Q: A methionine near the start of a target helix lies in the middle of this site, ringed by binder side chains. The target is a STAS domain-containing protein from Rhodobacterales, and the design is a 65-residue minibinder.

Target sequence: MLTRRALQQKNRRQEGQFDDWHNTQLEGIVMSEAVLMLDPRLDLKAAPGLGETLLAHQGKDLTLDAGHVSHIGAMGLQVLRAAARSWSEQGKRLSMINVSDDCADQLCLLGFSPDTVTRWEAEE

Starting binder: SSRKEYLKEIKKQLIIELEKVLSDPDFIIKHPAFEFYMLIEDNEEEAYEIEIEALKNLLKALKEN

Structure prediction before any mutation:
């Protein structure tokens, strides 16, 4: 009689078929990608708010959306650089997307690019 | 031409900003970057020196580029 083997096959079928739609809706917004929209001006006035928001996301992978950024000040950049080091020390990814050509030129004045501004290279 | 003049003016304003910040020790420790460096170093003197060095490097990049 194959009763025990049949029960094991039935249990395997059930373990692969549960409703996951609720988790997908909630976790797709939060867990799959955290995205922070940056303010239009990343300057001295904006730096405190930027720093507070970044600290609240610490310990998680984070994508910064620069699509609205029109100006990058040195003090706003300094917050980003300090955060980049913090994310790197924790082994978490910090990245920036939607950087305009104008914004990239401003980063270049400060010695960075869209690729490098949120990346902290290995210390020597 | 007008693009070059725009970037030149941005650079000038960034240099003024950085020189002002570097002249004010109280501003440096109140800046949000200091809090991040404190999390890493857990030492006020080292966090301050790292922030100062980072700001000086930005200023050097602006003056060389």
């Amino acid at each position: 009689m194959l009763t025990r083997r049949a029960l094991q096959q039935k249990n395997r079928r059930q373990e692969g078929q549960f409703d996951d739609w609720h988790n997908t809706q909630l976790e797709g917004i939060v867990m799959s990608e955290a995205v922070l929209m940056l303010d239009p001006r990343l300057d001295l006035k904006a730096a405190p708010g930027l720093g507070e928001t970044l600290l609240a996301h610490q310990g998680k992978d984070l994508t910064l959306d620069a699509g609205h950024v029109s100006h990058i000040g040195a003090m706003g950049l300094q917050v980003l650089r300090a955060a980049a080091r913090s994310w790197s020390e924790q082994g978490k990814r910090l990245s920036m997307i939607n950087v305009s050509d104008d914004c990239a030129d401003q980063l270049c004045l400060l010695g960075f690019s869209p690729d490098t501004v949120t990346r902290w290279e290995a210390e020597e | 031409s007008s693009r070059k003049e725009y970037l030149k003016e941005i650079k000038k304003q960034l240099i003024i900003e950085l020189e002002k910040v570097l002249s004010d020790p109280d501003f440096i420790i109140k800046h949000p970057a200091f809090e991040f460096y404190m999390l890493i170093e857990d030492n006020e003197e080292e966090a301050y020196e790292i922030e100062i060095e980072a700001l000086k490097n930005l200023l050097k990049a602006l003056k060389e580029n």

How do they fit together?

A: Binder helix 1 runs from target D102 past L109 to that methionine, M75. Helix 3 covers target P48, L55 and A82, and helix 4 meets target Q78 and L110. All structures and binding outcomes here are predictions, with no measurements behind them. Each trial is compared with the template, the best design so far.

Q: What do A33M and F36L do in helix 3?

A: The pair is computed to be unfavorable. M33 extends from target Q78 to V79 and A82, while L36 keeps most of the ring's neighbors but loses target W87. Binder H31 also loses its hydrogen bond to the target M75 backbone. Neither replacement can be blamed alone.

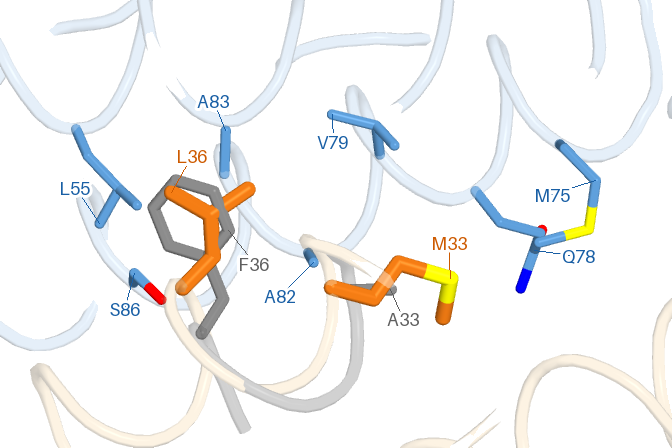
F36L and A33M near target L55, Q78 and A82, with old side chains gray, new ones orange and target residues blue. Dashes in these pictures mark polar contacts in a single prediction; the text counts only contacts that most of the models share.

Q: And L39K, in the same helix?

A: It is expected to enhance affinity and enters the template. The leucine only grazes target L55 and Q58, whereas lysine rests against L55. Its long stem may supply packing while its charge stays in water.

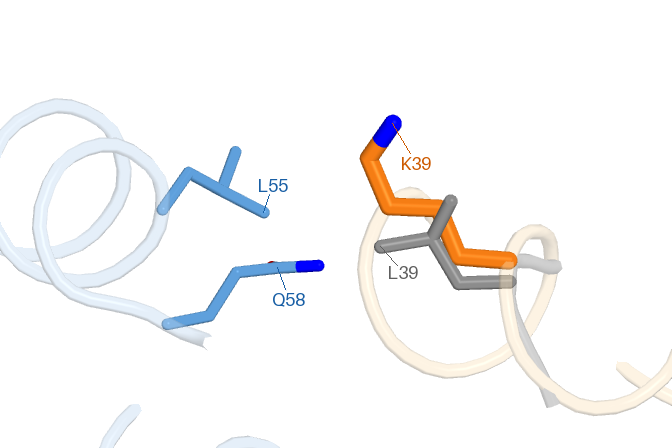
L39K beside target L55 and Q58.

Q: How does L58R fare in helix 4?

A: This design is less likely to bind, by the model. Arginine keeps target L77 and F112, trades packing against L110 for a hydrogen bond to its backbone, and forms a salt bridge with target E123. Binder Y6 loses target D102. The new bonds may not repay placing a charge among nonpolar groups.

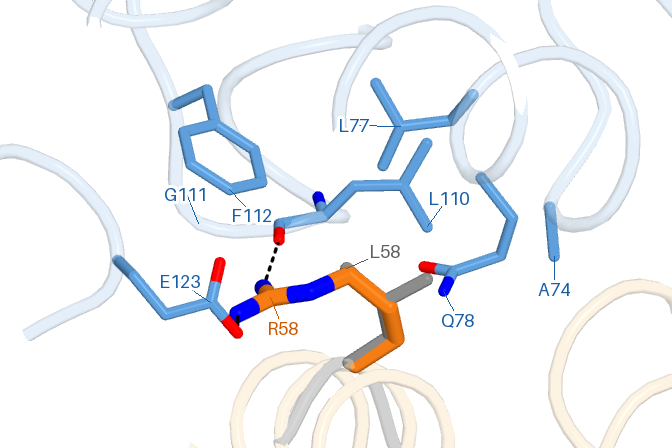
L58R among target L77, L110, F112 and E123.

Q: What about L18Y in helix 1 with A54S in helix 4?

A: Predicted affinity is about the same, so the template stays. Both new hydroxyls hydrogen-bond to target Q78, but binder E17 lets go of target M75, which may offset the gain.

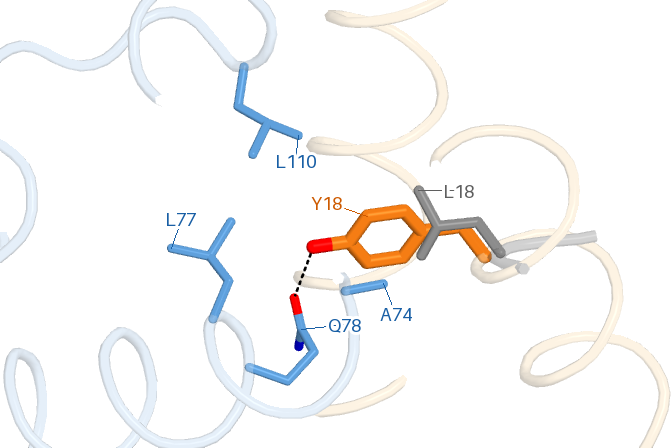
L18Y near target A74, Q78 and L110.

Q: What follows from Y37L in helix 3?

A: It is expected to reduce affinity. Tyrosine lies against target A82 and R85, while leucine reaches only A82, suggesting that the ring's reach is useful.

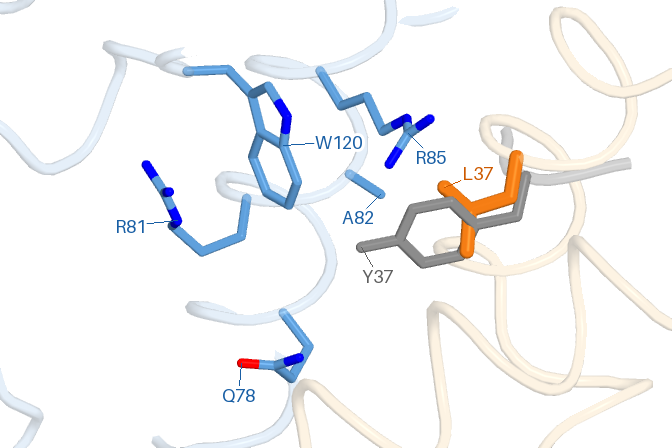
Y37L facing target A82 and R85.

Q: Suppose F36Y comes with E44K in helix 4?

A: That trial is computed to be strongly unfavorable. Y36 keeps most of the phenylalanine's contacts, exchanging target S86 for G51, and binder E35 and I40 lose contacts with target L55 and E89, respectively. Binder position 44 has no steady partner before or after. The contacts hardly explain so large a drop.

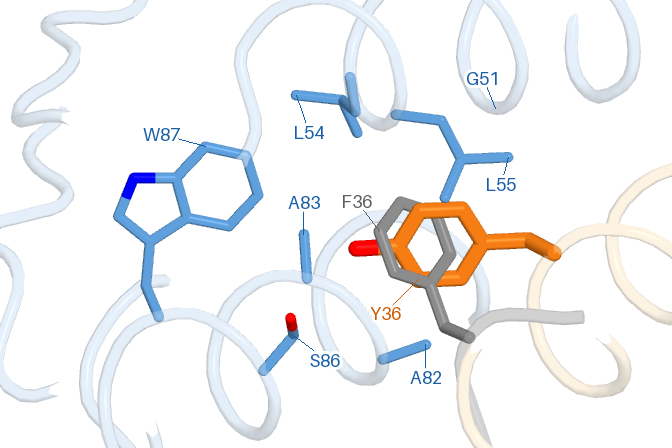
F36Y among target G51, L54, L55 and A83.

Q: And E41K in helix 3 with E51L in helix 4?

A: By the model, this variant is much less likely to bind. Binder E41 forms a salt bridge with target R85; lysine pairs with target E89 instead but brings a positive charge near R85, a plausible cost. Binder position 51 only skims target Q78 either way.

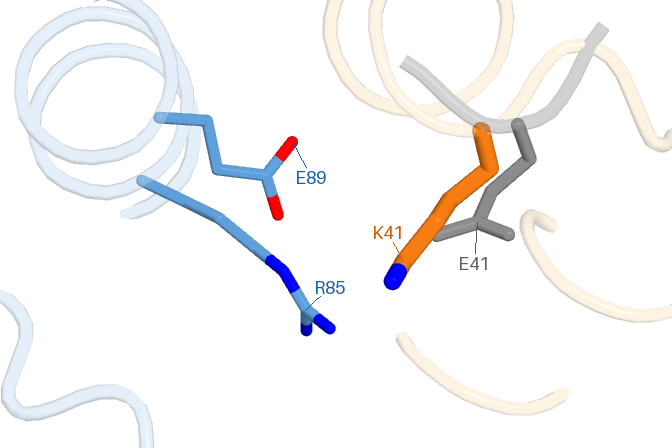
E41K with target R85 and E89.

Q: How do I10A in helix 1 and K39Y turn out?

A: They are expected to reduce affinity sharply. Binder I10 nestles against target Q106 and L109, and alanine scarcely reaches L109. Y39 contacts target Q58 in place of L55. Either loss of nonpolar packing could contribute.

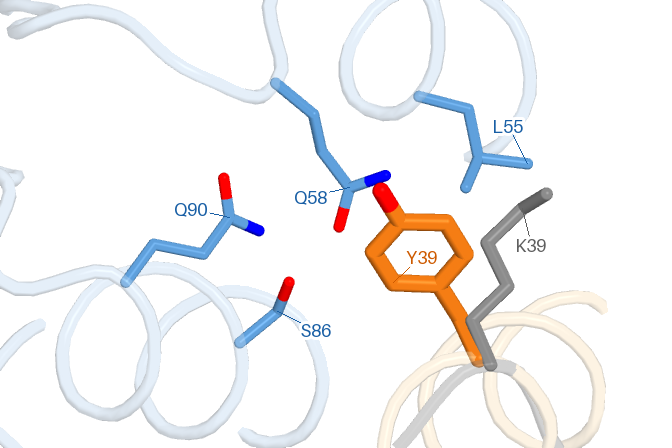
K39Y near target L55 and Q58.

Q: What if L18Y is paired with L55M in helix 4?

A: This combination is computed to be favorable, and both join K39 in the template. Y18 keeps target A74 and adds packing and a hydrogen bond with Q78. M55 stays on target Q78 but leaves M75, and binder H31 gains target L44 and P48. Since L18Y with A54S makes little difference, any benefit of the tyrosine seems to depend on its surroundings.

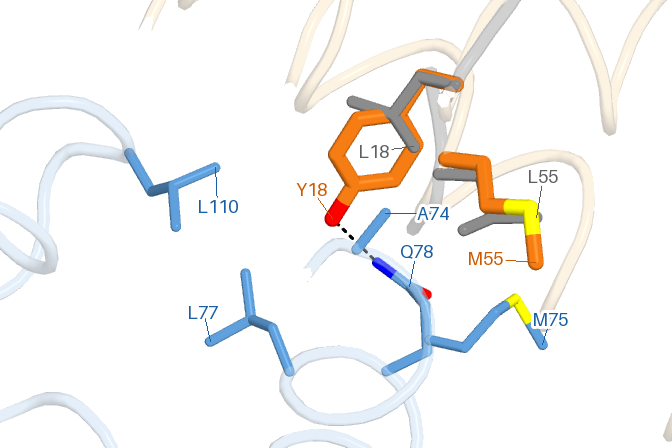
L18Y and L55M around target A74, M75 and Q78.

Q: On that template, what do F36Y and A54S give?

A: The design is more likely to bind, by the model, and both are carried forward. Y36 keeps the same nonpolar pocket, while S54 hydrogen-bonds to target Q78, which alanine hardly reaches. That bond is a plausible reason, though the trial does not isolate it. Evidently tyrosine can be tolerated at binder position 36.

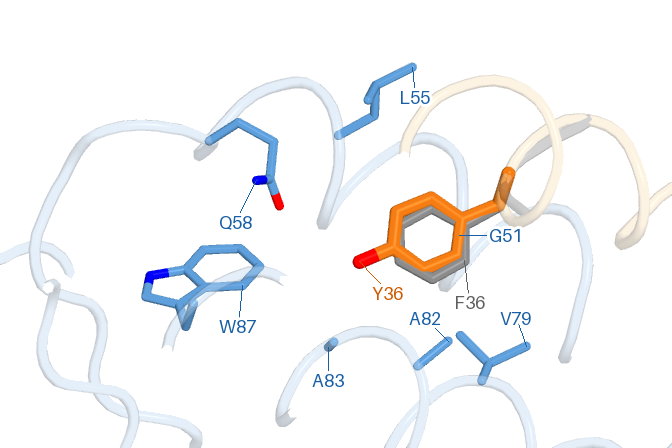
F36Y among target G51, L55, V79 and A82.

Q: What about I28L in helix 2 with E51D?

A: The pair is computed to be highly unfavorable. In this template, binder E51 hydrogen-bonds to target Q78 and forms a salt bridge with R85. Aspartate keeps only the hydrogen bond, probably because it is shorter. Binder position 28 just brushes target M75 in both forms, and binder Y36 loses target V79 and A83.

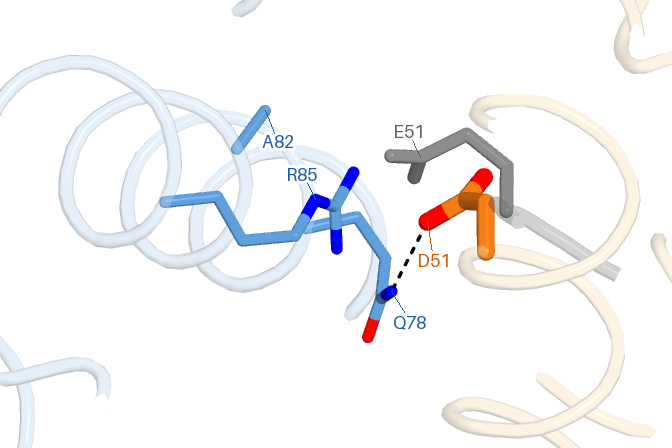
E51D near target Q78 and R85.

Q: And Y37L together with E51F?

A: Binding is far less likely, by the model. L37 keeps target A82 but gives up Q78 and V79. F51 can make neither of the glutamate's polar bonds to target Q78 and R85, so both replacements may contribute.

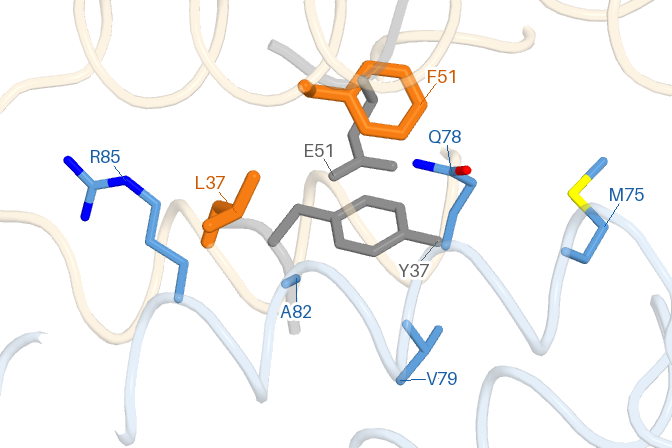
Y37L and E51F by target Q78, V79, A82 and R85.

Q: What happens with F27Y in helix 2 and Y36V?

A: They are expected to reduce affinity greatly. Valine retains target G51 and L55 but loses L54, V79, A82 and A83, presumably leaving the pocket underfilled. Y27 also has only a glancing contact with target L44, where phenylalanine sits snugly.

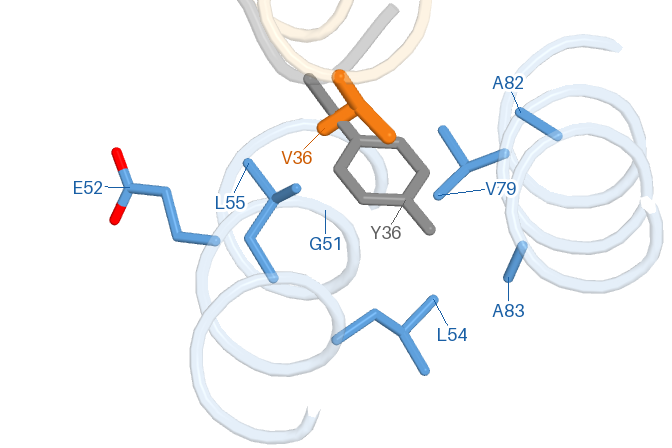
Y36V among target G51, L54, L55, V79 and A83.

Q: How about R3H and K11F in helix 1?

A: These are computed to be very unfavorable. In the template, R3 forms salt bridges with target D102 and D105, and K11 lies along target L109. The variant cannot be placed reliably, so its contacts are unknown. A mostly neutral histidine would probably serve those acids poorly.

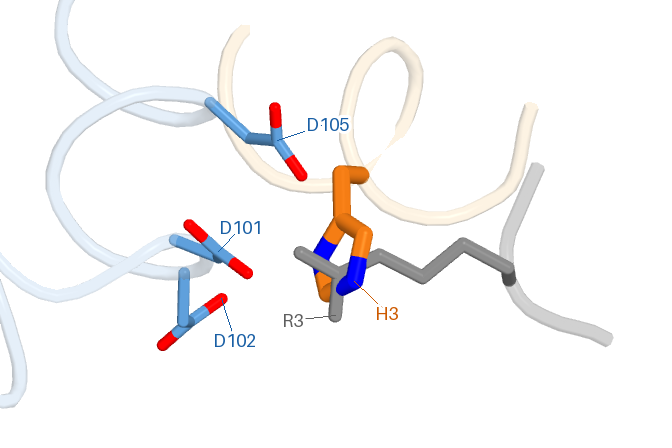
R3H, laid onto the template's pose, near target D101, D102 and D105.

Q: What does E49K do in helix 4?

A: It is computed to be roughly neutral and is not kept. Neither side chain has a lasting target contact, which may be why the charge reversal is tolerated.

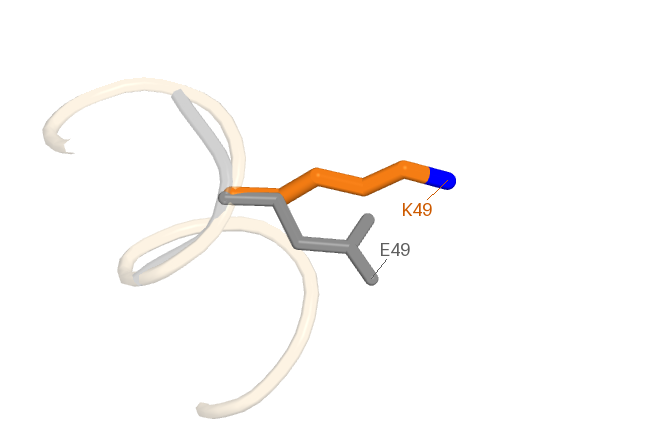
E49K, with no target residue close enough to draw.

Q: And I40V in helix 3 with D42G in the following loop?

A: Expected affinity hardly moves, and the template stands. Valine keeps target S86 but loses A82, while binder position 42 has no steady partner either way.

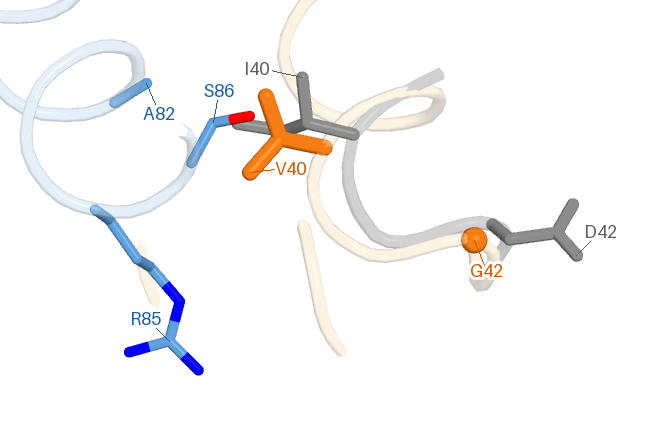
I40V and D42G with target A82, R85 and S86.

Q: What comes of E17H in helix 1 with A33D?

A: By the model, the design is much less likely to bind. Template E17 hydrogen-bonds to the target A74 backbone, and A33 tucks against target A47 and P48. No trustworthy arrangement emerges for the variant. A charge on that nonpolar patch could be costly, as could losing the glutamate.

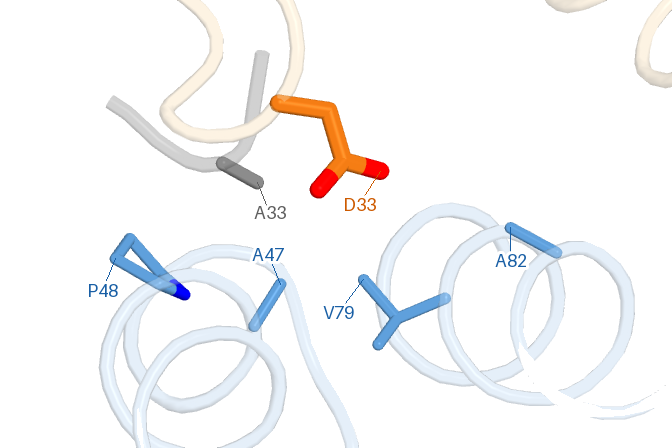
A33D, laid onto the template's pose, near target A47, P48 and V79.

Q: How does L58R behave on the present template?

A: It is about as likely to bind, by the model, so leucine stays. Arginine keeps target F112 and adds L77 and a hydrogen bond to the L110 backbone, while binder V21 loses target M75 and binder Y37 loses target Q78. On neither template do its added bonds bring a predicted gain.

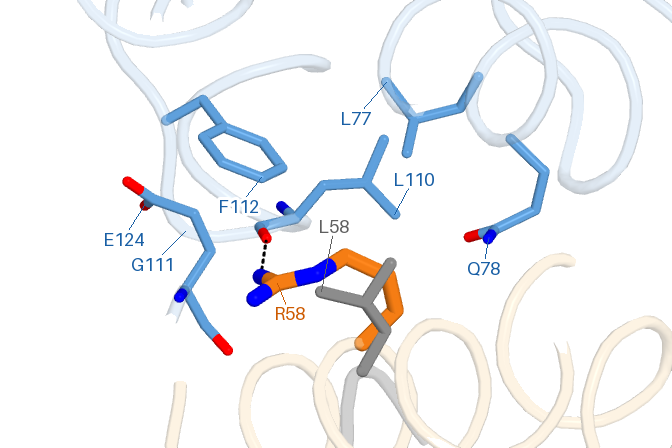
L58R near target L77, L110 and F112.

Q: Which design comes out best overall?

A: The one carrying L18Y, F36Y, L39K, A54S and L55M. It is far more likely to bind than the start, by the model, and its interface is predicted with confidence.

Final binder: SSRKEYLKEIKKQLIIEYEKVLSDPDFIIKHPAFEYYMKIEDNEEEAYEIEIESMKNLLKALKEN

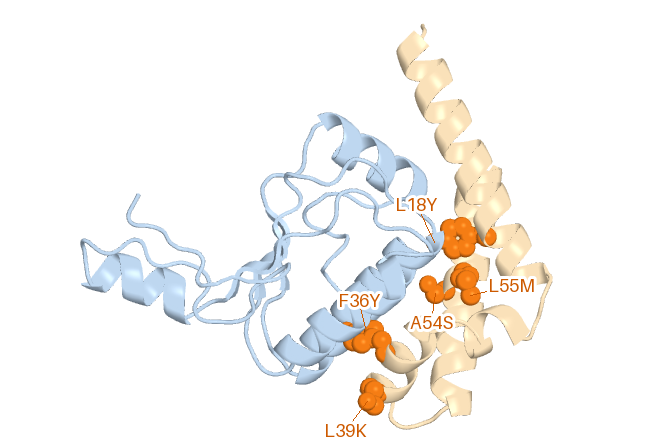
The whole final complex, with the target pale blue, the binder pale orange and side chains that differ from the start as orange spheres.

Q: So what does this target want from a binder?

A: The predictions favor an aromatic ring at binder position 36, filling the pocket of target L54, L55, V79 and A83, with tyrosine rather than leucine at 37. They favor surrounding target Q78 with hydrogen-bonding partners, here binder Y18, E51 and S54, with M55 packed alongside. Charges are matched in the preferred design: binder E41 and E51 face target R85, and binder R3 faces target D102 and D105. Lysine suits binder position 39, while nonpolar I10, L14, L58 and L62 cover target L109, L110 and F112.

The predictions disfavor designs that shrink binder positions 10, 36 or 37, put an acid at 33, remove the arginine at 3, or replace the glutamates at 41 and 51. Arginine at 58 offers no computed advantage. Most of these lessons come from paired replacements, so the share belonging to each position remains an inference.